Mutating a nanobody against a bacterial MmcQ-like protein

The target was a bacterial MmcQ-like protein with the sequence: MDFQQLRRYCLAKPGAIEDFPFGDDTHVIKVGGKMFALLTEKEQIPHISLKGEPEFSELLRAQYDAVKPGYHLNKRHWNTAEMDGSLPEEEVKGWIDLSYQLVVKGLKKAVRDELLM

The starting nanobody, numbered sequentially like the target, was: QVQLQESGGGLVQAGGSLRLSCTASGRTSSIFVMGWFRQAPGKDREFVAAIWINLDITDNAGSVKGRFTISRDNAKNTVYLQMNSLKPEDTAVYYCAARLLDYDAANPNSNYWGQGTQVTVSS

In silico complex, binder last:
Amino acid sequence: MDFQQLRRYCLAKPGAIEDFPFGDDTHVIKVGGKMFALLTEKEQIPHISLKGEPEFSELLRAQYDAVKPGYHLNKRHWNTAEMDGSLPEEEVKGWIDLSYQLVVKGLKKAVRDELLM
Amino acid sequence: QVQLQESGGGLVQAGGSLRLSCTASGRTSSIFVMGWFRQAPGKDREFVAAIWINLDITDNAGSVKGRFTISRDNAKNTVYLQMNSLKPEDTAVYYCAARLLDYDAANPNSNYWGQGTQVTVSS
Repeated sequence: MDFQQLRRYCLAKPGAIEDFPFGDDTHVIKVGGKMFALLTEKEQIPHISLKGEPEFSELLRAQYDAVKPGYHLNKRHWNTAEMDGSLPEEEVKGWIDLSYQLVVKGLKKAVRDELLM
Repeated sequence: QVQLQESGGGLVQAGGSLRLSCTASGRTSSIFVMGWFRQAPGKDREFVAAIWINLDITDNAGSVKGRFTISRDNAKNTVYLQMNSLKPEDTAVYYCAARLLDYDAANPNSNYWGQGTQVTVSS
């Protein structure tokens, strides 16, 4: 997946919005005011940071060299994936879905219910 | 595409109970949340209850908390609304709704809706 494909996939999630709290080059994707994805591009290689359960995040880092602890984030819950061609695209989509759902689970009830409209 | 079929509505005396059912068909594996809304004559449609499919969370509106329970039968793609201690103010058309986790070009505006089922609570 290239940068725009990743970005579009994240923004297709219900209630997803894009924000730029760190400048135009860092895309923060939020639901209910909480980040579920952070996208950057380094030398034309996309990097995506995603939330996961701690045990699952550890397993991914052990399985894939392109997956590292979230450098500026809580390392127990956040990984950064380098989209260097080594990662299965369908698995990365699944990781985005899991990150989104984990963040929705942590939202206040009133905020979460607004995702139904 | 997702199709929703409601059943279980009807006439009941105040203090009674009803159980509504909503069965989903089509792209059911993509369903993120299912829930119930209701609309009384002359009022806006209001949220009643939701079940977040992969999160094991249910949410209820304050007006029905403790009286209504939403549940799910995964094997049948069916969501239930158990309505206990019914009051005349619960009289409404009840709508099942679902939202997919993935983008759906056929329904970009979010929710799929059932046709509605009438619940009437007599004094």

Binding was never measured, and all structures and outcomes described here are computed predictions.

Trial 1 introduced D59T/L101V, and predicted binding was greatly reduced. In the starting design, the first reference, binder D59 formed a salt bridge with target R112, and L101 in CDR3 lay against target K13, D97, Y100 and Q101. The mutant could not be placed reliably. Losing the charge, shortening the leucine, or both may have been responsible.

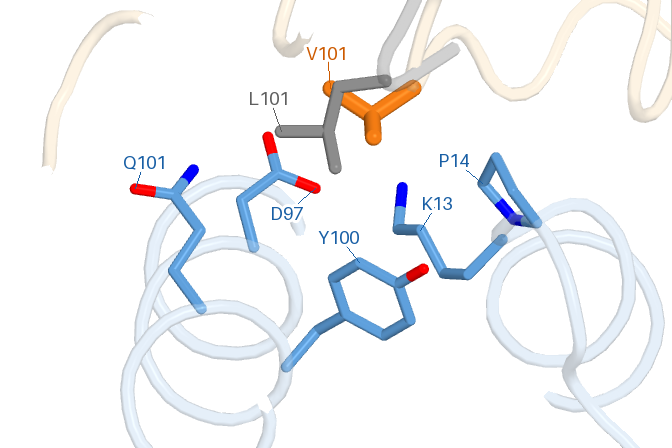
L101V near target K13, D97, Y100 and Q101, with the old side chain gray, the new one orange and target residues blue. In every panel, a dashed line is a polar contact in that particular model; the text goes by what most predictions agree on, which may be fewer bonds.

Trial 2, I57E/L101N, sharply reduced predicted binding and gave no dependable complex. Binder I57 in CDR2 had rested against target K105 and R112. Glutamate might seem to suit these basic residues, but their long hydrocarbon stems can also favor a nonpolar neighbor. Because L101 became polar too, neither mutation could be blamed alone.

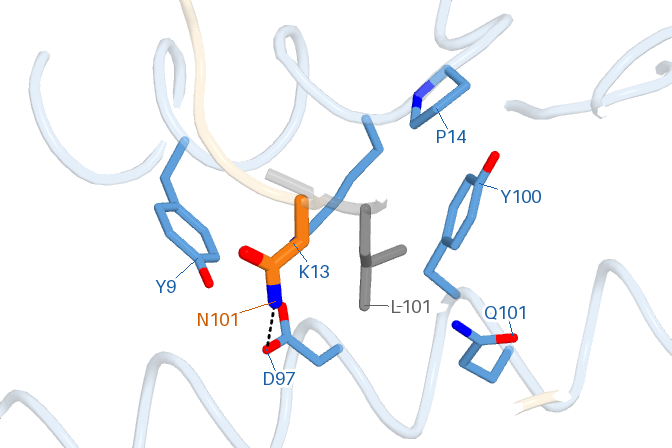
L101N near target K13, D97, Y100 and Q101.

With V33I/Y103Q in trial 3, predicted binding fell steeply. Binder I33 in CDR1 still met target L116, and Q103 only grazed target A12 and P14. New contacts with L116 and a salt bridge to target K109 appeared, but framework residues F37 and F47 lost target L116 and D113, respectively. The larger isoleucine may have disturbed the fit around L116.

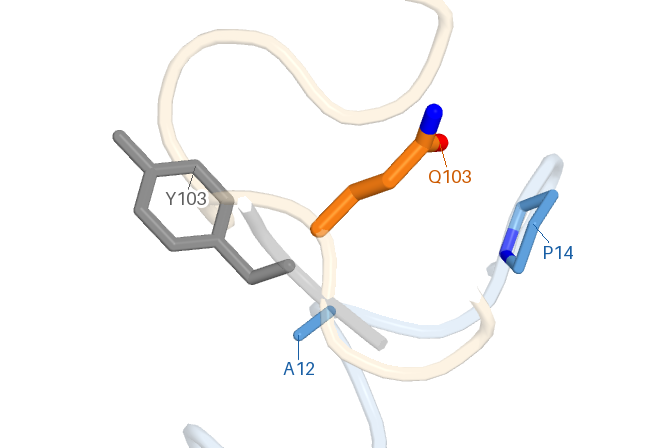
Y103Q beside target A12 and P14.

Trial 4 combined A50V/L55A/L101R, and predicted binding was much reduced. Binder V50 gained contact with target L116, while R101 made salt bridges to target E90 and D97. However, A55 no longer reached target V104 or K105, and the nanobody shifted, separating its F32 from V104 and its W52 and I57 from target R112. The new charge pairs apparently could not compensate.

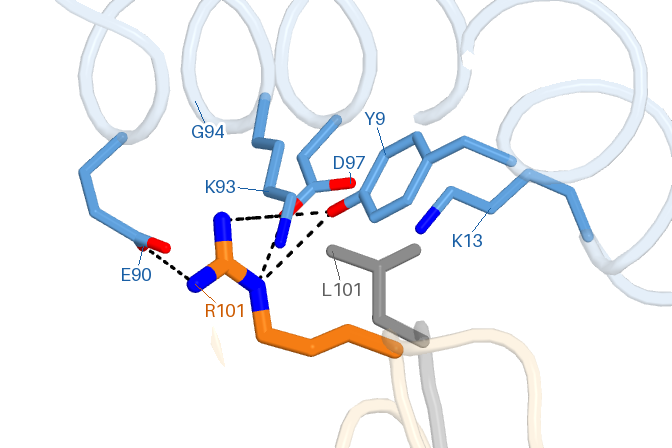
L101R near target Y9, K13, E90 and D97, with the old binder superimposed on the new pose.

Trial 5 tested S110G, which improved predicted binding and became the reference. Neither residue at this CDR3 position touched the target consistently. Nearby, binder N111 moved its hydrogen bond from the backbone of target L116 to that of M117, while binder R99 gained contact with M117 and F32 with target P14. Glycine's flexibility probably let the loop settle against the target's C-terminus.

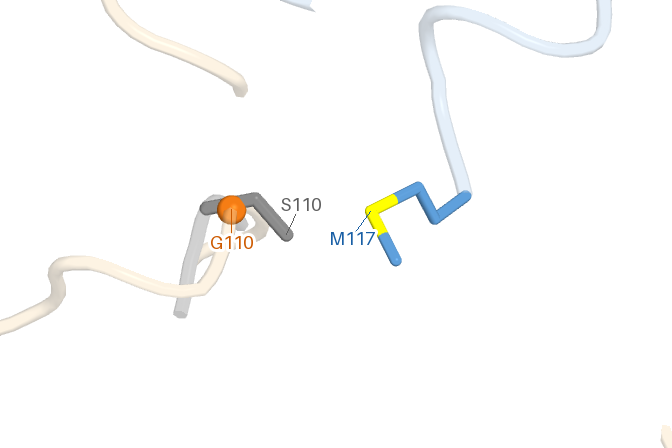
S110G near target M117.

In trial 6, M34V/L101R/N109K greatly reduced predicted binding. Binder positions 34 and 109 lost their faint contacts with target L116 and M117. R101 formed a salt bridge with target D97 but gave up leucine's contact with Y100, and binder F32 and L55 both parted from target V104. As in trial 4, a charge pair was gained while nonpolar contacts were lost.

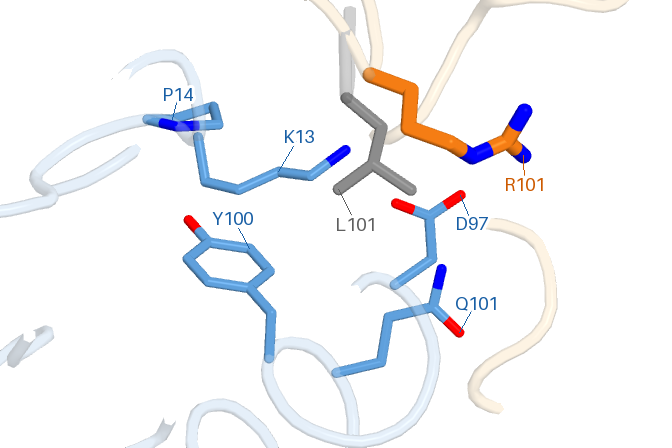
L101R near target K13, D97 and Y100.

Predicted binding improved with W52F/R99K/N111Q in trial 7, and all three mutations entered the reference. The smaller F52 in CDR2 kept target V104 and R112 but released L115, which binder F32 now touched. K99 lost arginine's hydrogen bond to the L115 backbone and lay against target P14 and L116, while Q111 preserved the bond to the M117 backbone. The interface may have fitted together better, although no mutation was tested separately.

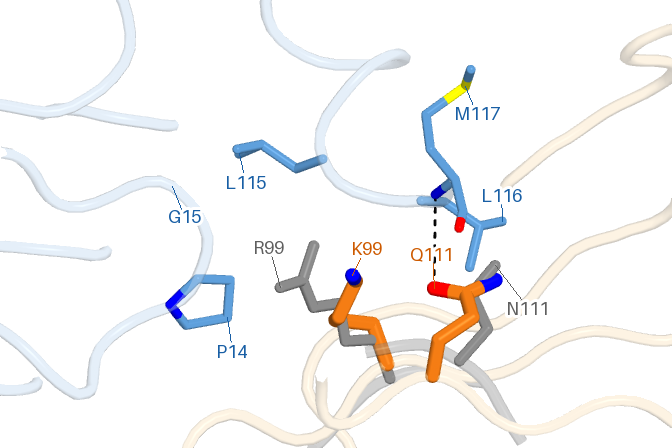
R99K and N111Q near target P14, L115, L116 and M117.

Trial 8, L55W/D102Y, left predicted binding far below the reference. Binder W55 reached target L102 but lost V104, and Y102 exchanged a salt bridge with target K13 for contact with Y9. Binder F32 also lost V104, I57 lost target R112, and N60 lost a backbone hydrogen bond to target K109. The bulky tryptophan may have pushed CDR2 away from the helix.

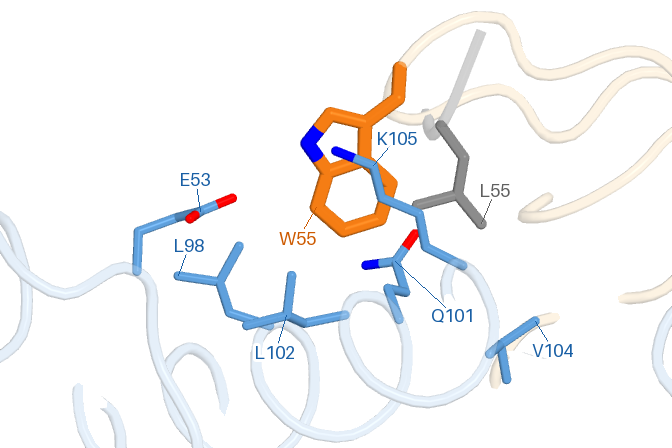
L55W near target Q101, L102, V104 and K105.

Trial 9 made F32V/F52I/I57Y, and predicted binding dropped severely, with no reliable placement. Binder F32 in CDR1 had covered target Y100, V104 and L115, with F52 also meeting V104. Removing both rings probably left this hydrophobic patch poorly covered, though tyrosine at position 57 could also have crowded target K105 and R112.

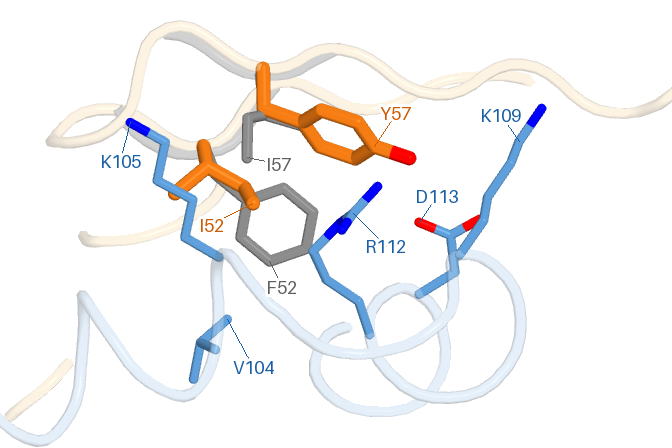
I57Y and F52I near target V104, K105 and R112, with the variant superimposed on the earlier pose.

The single CDR2 mutation N54E in trial 10 greatly reduced predicted binding. Both side chains merely brushed target Q101. Elsewhere, binder K99 gained a hydrogen bond to the backbone of target L115, and binder A97 lost target L116. These small changes did not explain so large an effect.

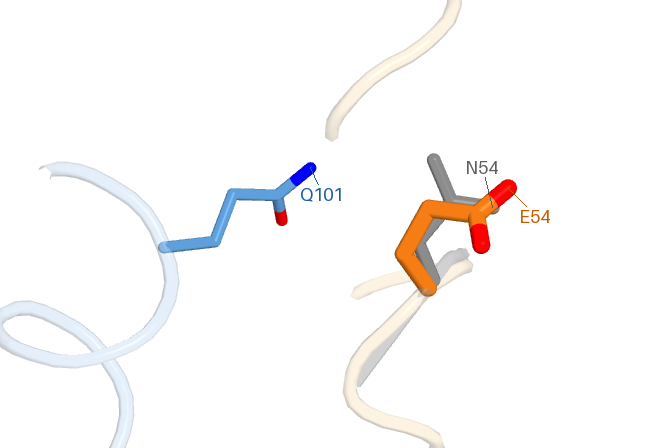
N54E beside target Q101.

In trial 11, V33L reduced predicted binding. Leucine touched target L116 as valine had, but the neighboring binder F32 lost target L115. Together with trial 3, this suggested that position 33 had little room for a larger side chain.

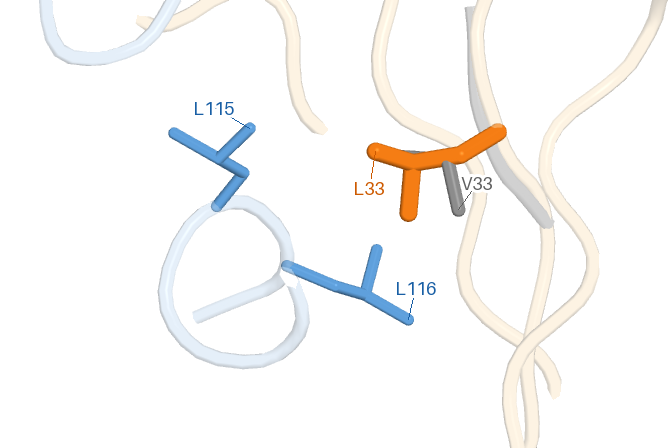
V33L beside target L115 and L116.

Predicted binding was strongly reduced by F52Y/L55F in trial 12. Binder Y52 retained target V104 and R112, whereas F55 kept target Q101 and K105 but lost V104. The nanobody shifted, and its A97 left target L116. An aromatic ring again seemed a poor substitute for L55, although the added hydroxyl at position 52 may have contributed.

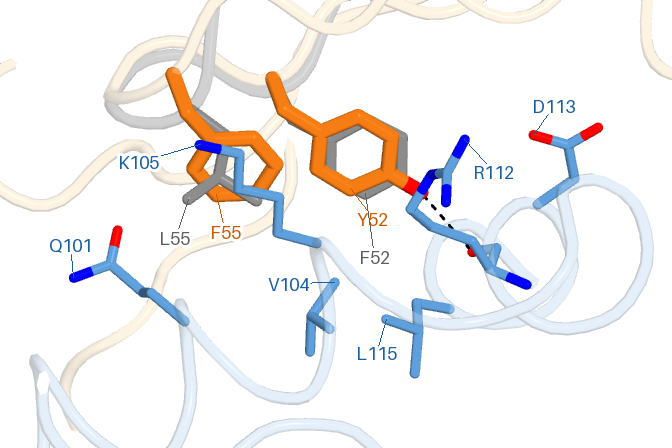
L55F and F52Y near target Q101, V104, K105 and R112.

Trial 13 introduced D102V/Y103P in CDR3, improving predicted binding and providing a new reference. Binder D102 had paired with target K13 but also sat near the like charge of target D97. Valine removed both interactions and made only slight contact, while P103 rested on target A12 as tyrosine had. Relief of repulsion, stiffening of the loop by proline, or both could account for the gain.

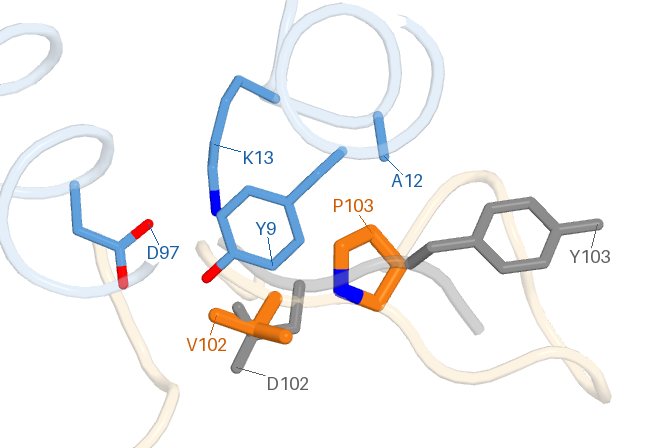
D102V and Y103P near target Y9, A12, K13 and D97.

In trial 14, L55R greatly reduced predicted binding, and the complex could not be modeled with confidence. The leucine had fitted against target Q101, V104 and K105. Arginine would bring a long, positive side chain beside K105 and the nonpolar V104, a likely mismatch in both shape and charge.

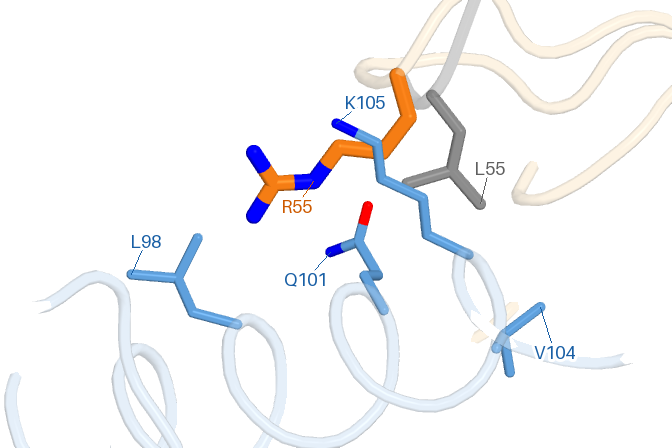
L55R near target Q101, V104 and K105.

Trial 15, V102Q, left predicted binding essentially unchanged, and valine was retained. Glutamine lay against target Y9 and formed a hydrogen bond with target K13, where valine had made only glancing contacts. The bond may simply have repaid the cost of removing water from the polar groups.

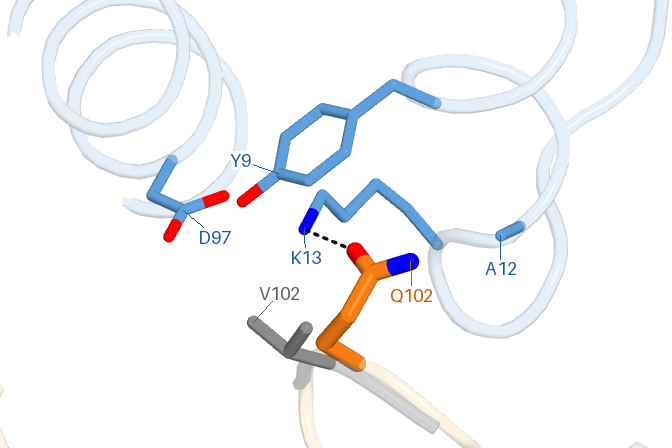
V102Q near target Y9, K13 and D97.

With A97P/A98N in trial 16, predicted binding was reduced. Both positions, at the base of CDR3, kept their contact with target L116, a weak one in the case of position 98. Binder Q111 and W113, however, no longer packed against target M117. Proline's restricted backbone or the larger asparagine may have reshaped the loop.

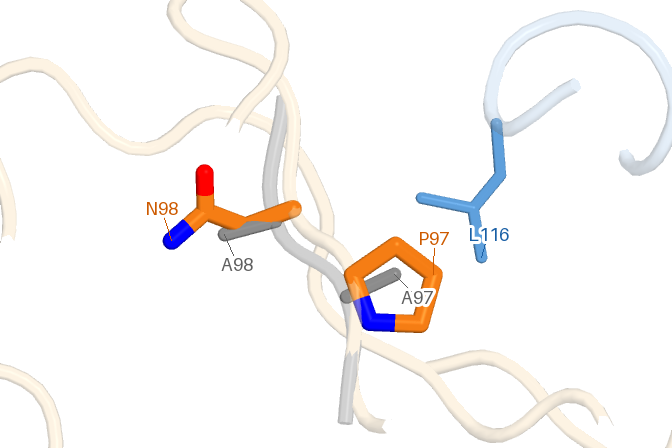
A97P and A98N beside target L116.

The best design was the reference from trial 13, carrying W52F/R99K/D102V/Y103P/S110G/N111Q. Its modeled interface was confident, and its predicted binding was greatly improved over the start. Its sequence was: QVQLQESGGGLVQAGGSLRLSCTASGRTSSIFVMGWFRQAPGKDREFVAAIFINLDITDNAGSVKGRFTISRDNAKNTVYLQMNSLKPEDTAVYYCAAKLLVPDAANPNGQYWGQGTQVTVSS

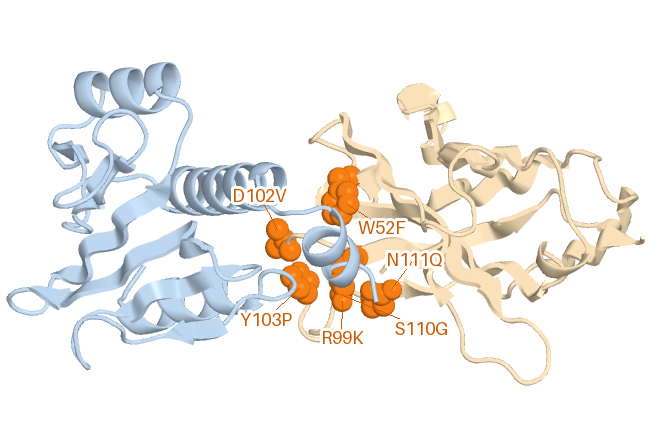
The final complex, with the target pale blue, the binder pale orange and the side chains that differ from the start shown as orange spheres.

Overall, the predictions favored close, largely nonpolar coverage of the target surface from Y100 to K105. The binder supplied this with aromatic rings at positions 32 and 52 and leucines at 55 and 101, while I57 and D59 met target R112. At the target's C-terminus, L116 was best served by the small binder residues V33 and A97, and M117 by F37, Q111 and W113, with glycine favored at 110. Near target A12, K13 and D97, the preferred CDR3 had a neutral valine or glutamine at 102, followed by proline.

The predictions disfavored arginine at binder position 55, glutamate at 54 and enlargement of V33. Every variant that replaced L55 or L101 fared much worse, although most carried other mutations too. New salt bridges did not make up for lost contact with target V104.